Interviewer: The target is a VRR-NUC domain-containing protein from unclassified Caudoviricetes.

Target sequence: MTPEGKVKKFIDKYMAEHFPEAWKYNPPGGAFGKAGVPDKFFLYKGVLIAIEAKAEDGKPTKLQLRNLQQLKEQGAIAAIVKGENLERMDQIRKAVKELLVKRGVETW

Starting nanobody, numbered sequentially: QVQLQESGGGLVQPGGSLRLSCAASGSISSFDLVGWYRQPPGKQREWVATINDDDETGYADSVKGRFAISRDNAKNTVYLQMNDLKPEDTAVYYCNAATLVGSSWGQGTQVTVSS

Backbone model:
């Protein structure tokens, strides 16, 4: 398994533990996939969570950066996760909680 | 929300240069992404360039090689160096700074490239 593949599995495990009811979608890669879209999408209580997985020393492409920026401006939680970074995933989870409170969906 | 103020726009001849600044009222180190967008006359706003918190950058094809995005965390400012300007670069330029939970837009600065 590649280093990036390990990060993708780590993200899946984390999201299954903390957001088991989230709708999830992994866009296809290769010649028929759209260039630069994040690897993983989760929809949880109206919050779109888009995650680009990278090995620890990986760099996003220009198209990945553009897509992440555009997703953020549209209100998604869009992030790069480099390595099996638990602290980064905890930051994403806190951001989801904060957004749900702000939208009146949760009262934590 | 952090407030953003663009500056550095103006009138310039084709082939000229301008440097835009986006000054933040708070620390820019807390932003995941900072980007420049532009809205040409009568057109929709379009992406120009992005820089992330690791100084990794991306550019639209129409500006690659001519524009450079950078940041100065000590001054809480992101820059767009625009070289070899063309009439089609005429637009209102906006910066957008985003955290995980949201983003902020500046008010824009006009760039006009005309002979």
């Amino acid at each position: 398994m590649t280093p990036e593949g390990k990060v993708k599995k780590f993200i899946d495990k984390y999201m299954a533990e903390h957001f088991p009811e989230a709708w999830k979608y992994n866009p296809p890669g290769g010649a028929f996939g759209k260039a630069g879209v994040p690897d993983k999408f989760f929809l949880y209580k109206g919050v779109l969570i888009a995650i680009e997985a990278k090995a620890e020393d990986g760099k996003p492409t220009k198209l990945q950066l553009r897509n992440l920026q555009q997703l953020k401006e549209q209100g998604a939680i869009a992030a790069i996760v480099k390595g099996e970074n638990l602290e980064r995933m905890d930051q994403i989870r806190k951001a989801v909680k904060e957004l749900l409170v702000k939208r009146g969906v949760e009262t934590w | 929300q952090v407030q953003l103020q663009e500056s550095g726009g103006g009138l310039v001849q084709p082939g000229g240069s301008l440097r835009l600044s986006c000054a933040a009222s708070g620390s820019i180190s807390s932003f995941d992404l900072v980007g420049w967008y532009r809205q040409p006359p009568g057109k929709q706003r379009e992406w120009v360039a992005t820089i992330n918190d690791d100084d990794e950058t991306g550019y639209a094809d129409s500006v690659k090689g001519r524009f450079a995005i950078s940041r100065d965390n000590a001054k809480n400012t992101v820059y767009l160096q625009m070289n070899d300007l063309k009439p089609e670069d005429t637009a209102v330029y906006y910066c957008n700074a985003a955290t995980l939970v949201g983003s902020s837009w500046g008010q824009g600065t006009q760039v006009t490239v005309s002979s």

Designer: All structures and outcomes here are computed predictions, and none comes from an assay.

Interviewer: The first candidate is L33M/N52W. What do the original residues touch?

Designer: The nanobody's L33, in CDR1, rests against the target's helical L68, Q69 and K72, while N52, in CDR2, meets target L65. The pair is strongly disfavored by the calculation, and no reliable pose emerges. Tryptophan may be too bulky here, though either replacement could be responsible.

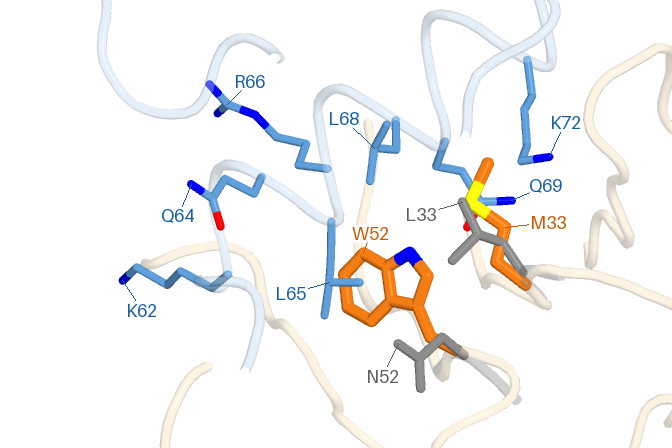
L33M/N52W laid onto the starting pose near L65, L68, Q69 and K72, with old side chains gray, new ones orange and target residues blue. Here and below, any dashes link polar atoms that lie close in one sampled model; the text goes by what most predictions agree on, which may be fewer bonds.

Interviewer: What about L33G/L100I?

Designer: Alongside L33, this changes CDR3's L100, which nestles against target Q91, I92 and A95. Computed binding drops sharply, and the pose is uncertain. Glycine removes a packing side chain and isoleucine reshapes another, so both patches could suffer.

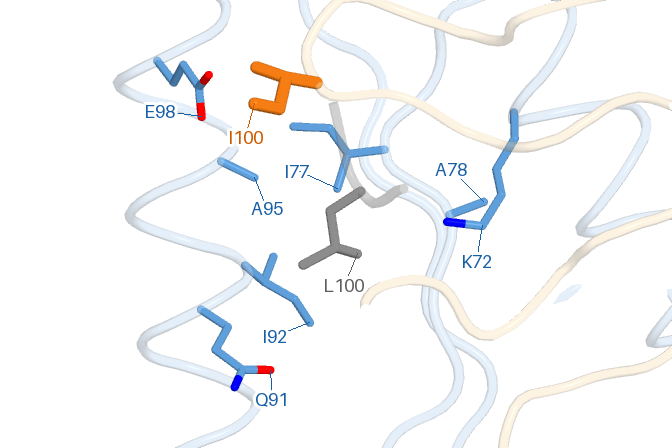
L100I laid onto the starting pose near target I77, Q91, I92 and A95.

Interviewer: And V34T in CDR1?

Designer: V34 only grazes target Q69. Predicted binding is about the same, so the starting design remains the current lead. Threonine, similar in shape, also grazes Q69, although the nanobody's N96 loses its backbone hydrogen bond there.

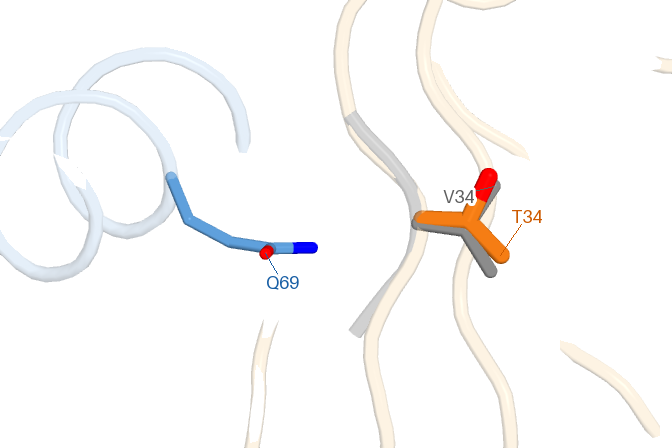
V34T beside target Q69.

Interviewer: What does A98D do?

Designer: A98, in CDR3, lies against target K72. The replacement is expected to hurt badly, and leaves no dependable pose. An acid near lysine sounds attractive, but this spot may lack the room or water a carboxylate needs.

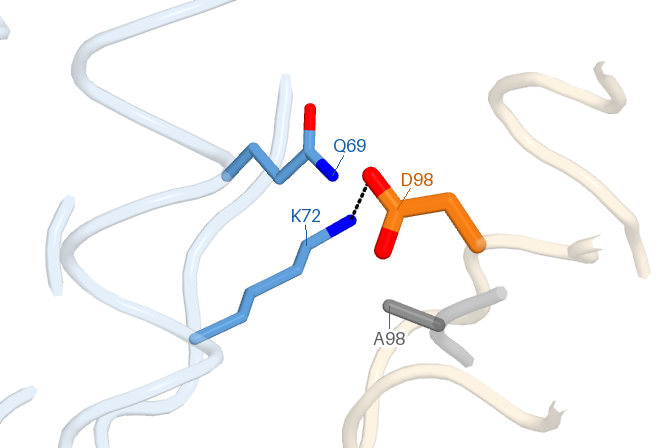
A98D with target Q69 and K72.

Interviewer: How does D32L/N52M fare?

Designer: CDR1's D32 leans on target K72 and forms salt bridges with K72 and R88; N52 touches target L65. This candidate is predicted to bind far more weakly, with no settled pose. Leucine cannot make those bridges, a plausible cost, but methionine may contribute too.

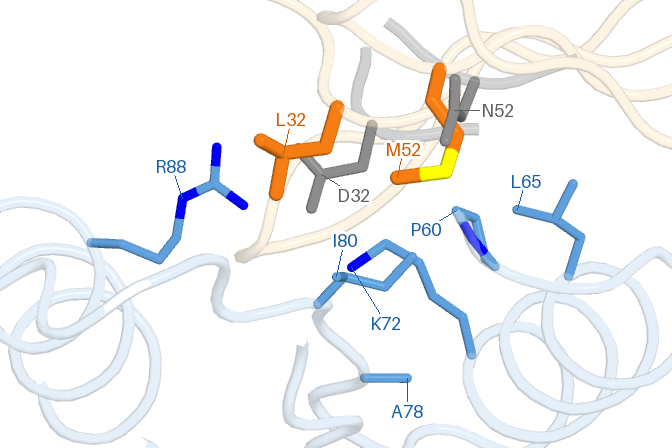
D32L/N52M with target L65, K72 and R88.

Interviewer: What happens with T50Q?

Designer: T50, in CDR2, touches target L65 and hydrogen-bonds to Q69. Computed binding goes down, and the placement becomes uncertain. Glutamine can also hydrogen-bond, but may be too long for this space.

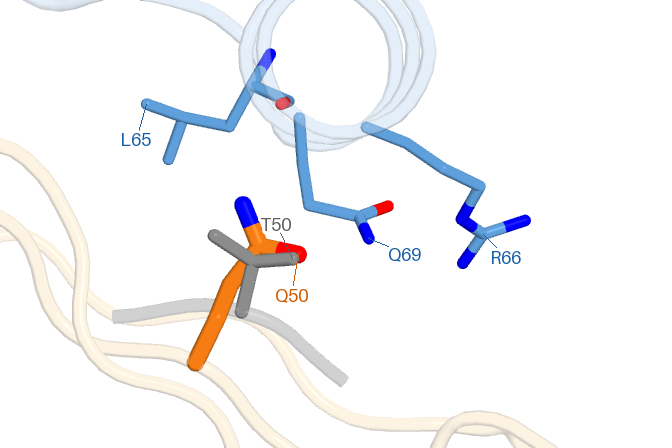
T50Q with target L65, R66 and Q69.

Interviewer: And D32S/L33R?

Designer: That replaces both the acid bridging target K72 and R88 and the leucine against L68, Q69 and K72. The calculation heavily disfavors it and finds no convincing pose. Removing a negative charge while adding a positive one probably suits this basic patch poorly.

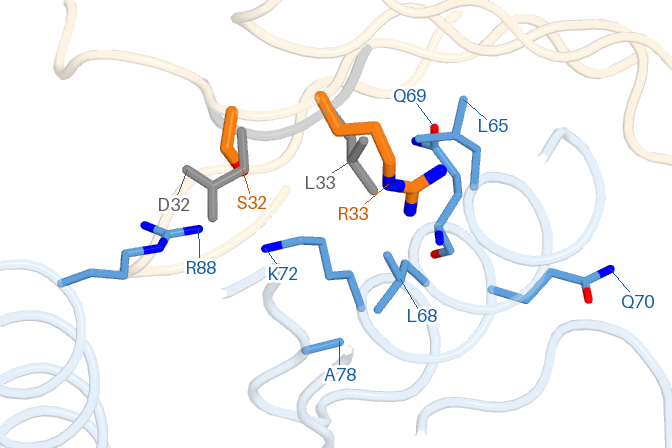
D32S/L33R laid onto the starting pose near target L68, K72 and R88.

Interviewer: What about L33W/N52D?

Designer: L33 and N52 together cover the target helix from L65 to K72. Predicted binding is much weaker, without a trustworthy pose. A large ring could crowd the helix, or a charge could sit badly beside L65.

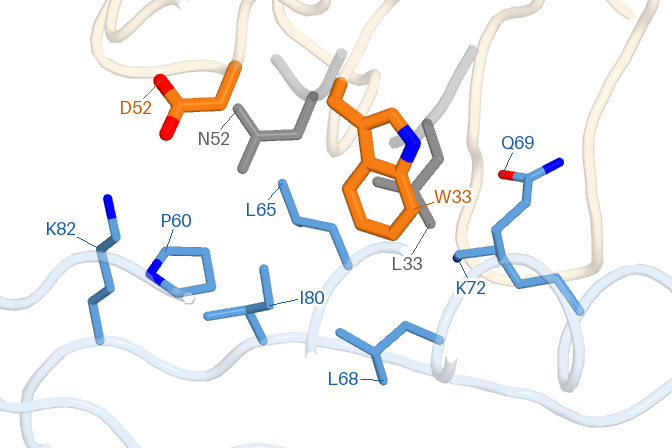
L33W/N52D with target L65, L68, Q69 and K72.

Interviewer: Next is L33M/E56D.

Designer: L33 has its helix contacts, while CDR2's E56 touches target K59 and P60 and forms a salt bridge with K82. This candidate is predicted to bind more tightly and becomes the current lead. M33 keeps leucine's partners and also reaches L65. D56 keeps P60 and bridges both K59 and K82. Either may supply the gain, and methionine's acceptance here suggests tryptophan was the trouble in L33M/N52W.

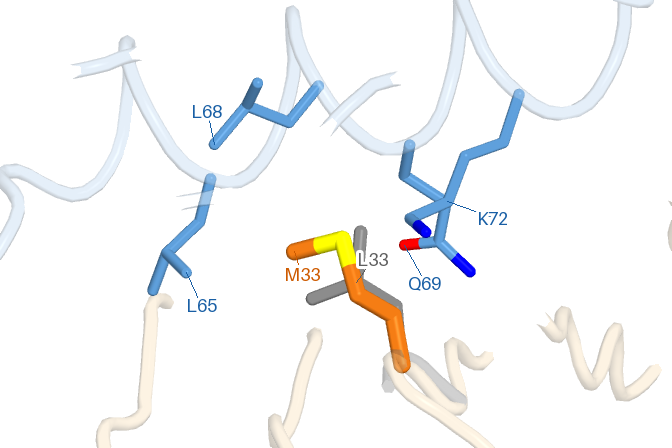
L33M with target L65, L68, Q69 and K72.

Interviewer: What does T99V do to that lead?

Designer: T99, in CDR3, just brushes target K72. The replacement is expected to hurt. V99 makes a backbone hydrogen bond to K72, and the nanobody's Y37, N96 and V101 gain contacts, but T50 loses its hydrogen bond to target Q69. That loss might outweigh the additions.

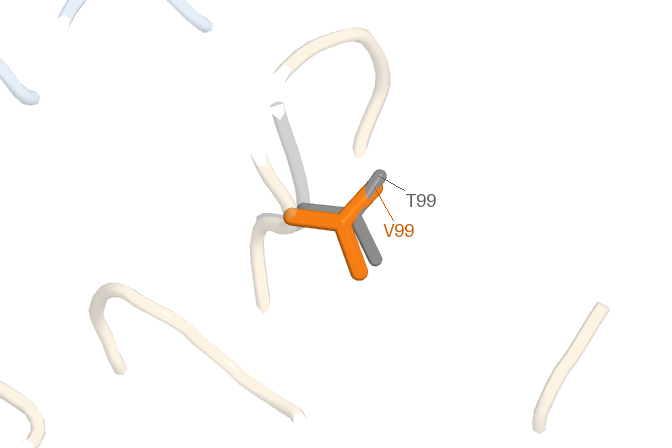
T99V, with no target residue near enough to draw.

Interviewer: And G102R?

Designer: G102, in CDR3, has no consistent contact with the target. Computed binding goes up, so this is carried forward. The arginine has no consistent partner either, leaving the gain unexplained by contacts.

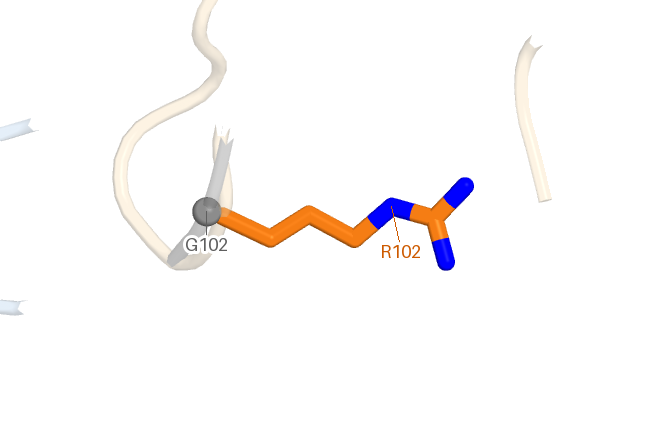
G102R, with no target residue within drawing range.

Interviewer: How about T99K?

Designer: T99 still only skims target K72. The calculation strongly disfavors lysine here. Its backbone hydrogen-bonds to K72, so the contacts offer no explanation, though added positive charge nearby may be unwelcome.

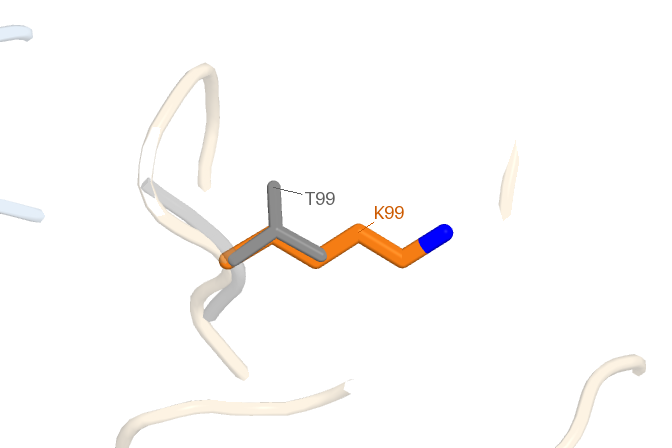
T99K, shown without target residues because none is close enough.

Interviewer: What comes of T50F/N96T?

Designer: T50 touches target L65 and hydrogen-bonds to Q69, which also has a backbone hydrogen bond with CDR3's N96. The pair is predicted to bind far more weakly. F50 presses against R66 and Q69, T96 has no lasting contact, and both hydrogen bonds disappear. The nanobody's M33, Y37 and N52 also lose packing, suggesting that the ring wedges the surfaces apart, although its effect isn't isolated.

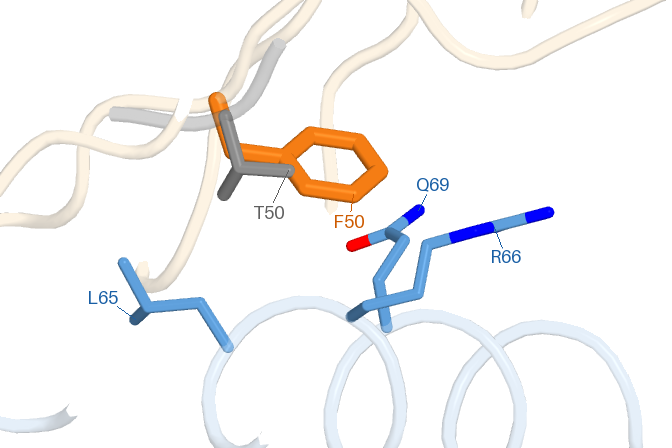
T50F with target L65, R66 and Q69.

Interviewer: And L100Y?

Designer: L100 sits against target Q91, I92 and A95. Computed binding falls steeply. Tyrosine touches A79 and A95 and hydrogen-bonds to R88 and Q91, but gives up I92. The nanobody's D32 loses its K72 packing and its bridge to R88, which pairs with the nanobody's D53 instead. The larger, more polar side chain seems to disturb a fit that suits leucine.

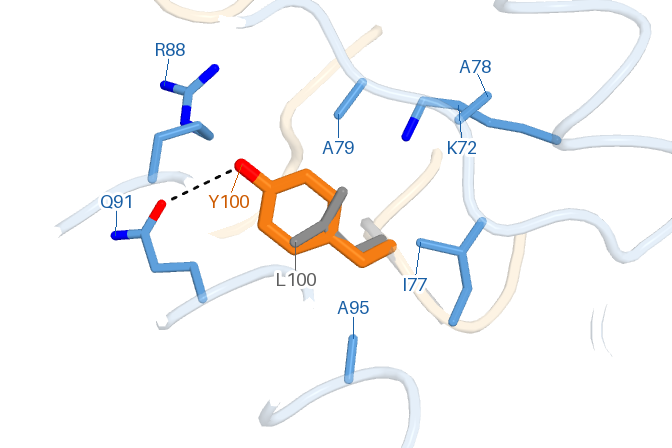
L100Y with target A79, R88, Q91 and A95.

Interviewer: What about D56L?

Designer: D56 bridges target K59 and K82 and touches P60. Leucine is expected to hurt considerably. It lies against P60, K62 and L65, but both bridges vanish, as does the one from the nanobody's D61 to target K62. Bonds around Q69 also rearrange. Extra nonpolar contact apparently cannot replace charge pairing among these lysines.

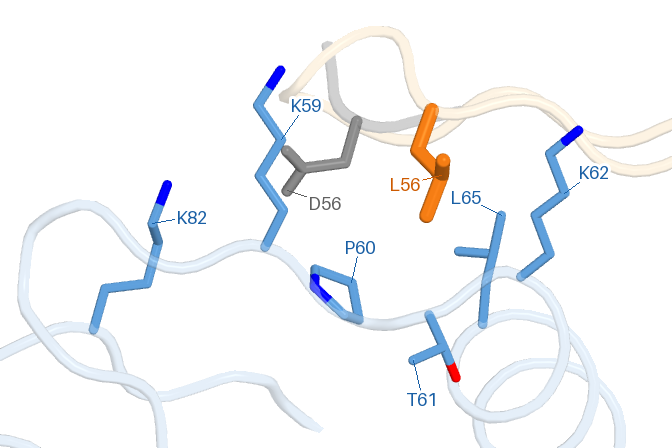
D56L with target K59, P60, K62, L65 and K82.

Interviewer: How does S103Y compare?

Designer: S103, in CDR3, makes only glancing contact with target K72 and E73. Computed binding is essentially unchanged, and the current lead stays. Tyrosine packs against both and hydrogen-bonds to E73, while the nanobody's Y37 and W47 gain hydrogen bonds. However, its T50, N96 and A98 each lose a contact, so the changes may cancel.

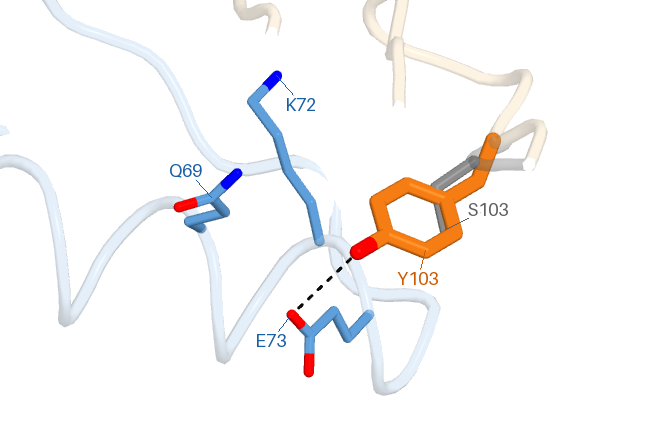
S103Y with target Q69, K72 and E73.

Interviewer: And V34F/N52T?

Designer: V34 grazes target Q69, and N52 rests on L65. The calculation favors this pair, making it the current lead. F34 still only grazes Q69, and T52 lightly brushes L65 and I80. Elsewhere, T50 gains packing with target Q69 and L100 with I77, while D32, Y37 and N96 each lose a contact. The benefit may be an indirect reseating, and neither replacement can be credited alone.

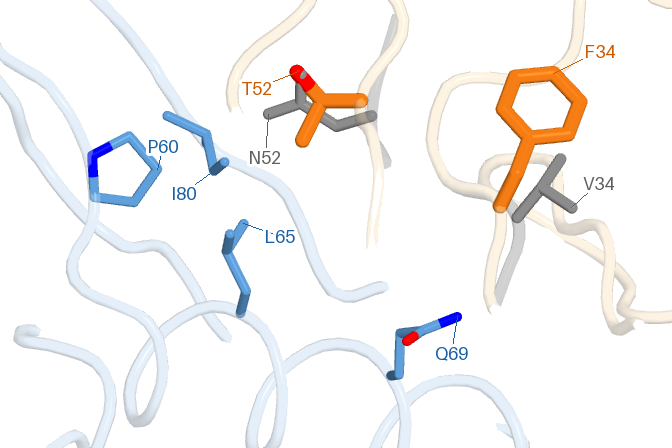
V34F/N52T with target L65, Q69 and I80.

Interviewer: What about T99G?

Designer: In this lead, T99 makes a backbone hydrogen bond to target K72. The candidate is predicted to bind more tightly and is kept. Glycine preserves that bond, and M33 regains packing against target L65. Since valine and lysine were both disfavored, this position probably benefits from having no side chain, letting the loop settle.

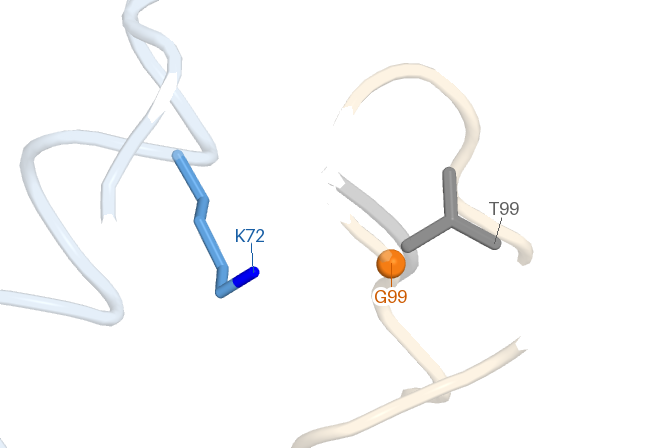
T99G beside target K72.

Interviewer: Which design comes out best overall?

Designer: The one carrying L33M/V34F/N52T/E56D/T99G/G102R. It is predicted to bind far more tightly than the start, with a confidently modelled interface in which R102 now forms a salt bridge with target E98.

Final sequence: QVQLQESGGGLVQPGGSLRLSCAASGSISSFDMFGWYRQPPGKQREWVATITDDDDTGYADSVKGRFAISRDNAKNTVYLQMNDLKPEDTAVYYCNAAGLVRSSWGQGTQVTVSS

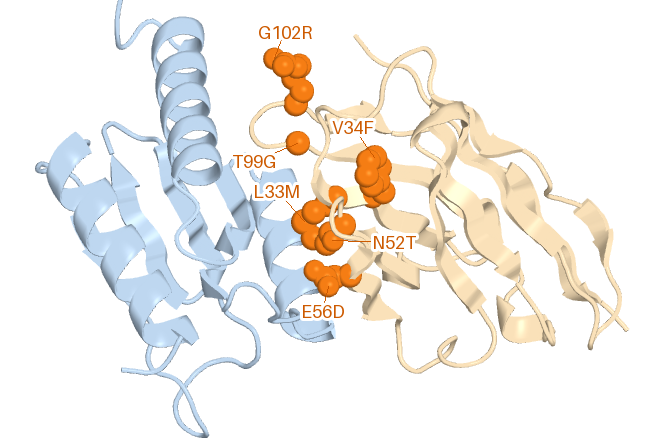
The final complex, with the target pale blue, the nanobody pale orange and side chains differing from the start as orange spheres.

Interviewer: So what does this target want from a binder?

Designer: The predictions favor a close fit along the target helix from L65 to K72. The nanobody supplies flexible, nonpolar M33, small A98 and compact T50. Its T50, Y37 and W47 all hydrogen-bond to target Q69, and G99 holds K72 through the backbone. A second patch suits aliphatic side chains, with L100 against target I77, Q91, I92 and A95, and V101 against A95, E98 and L99.

Around these, the predictions favor acids facing the target's basic residues: D32 for K72 and R88, D54 and D56 for K82, and D61 for K62. Arginine suits nanobody position 102, near target E98, while F34 with T52 is supported only as a pair.

The calculations argue against removing the acid at 56, adding one at 98, enlarging 50 or 99, or putting tyrosine at 100. Losing D32 and placing bulky residues at 33 or 52 also look risky, although those changes appear only in combinations.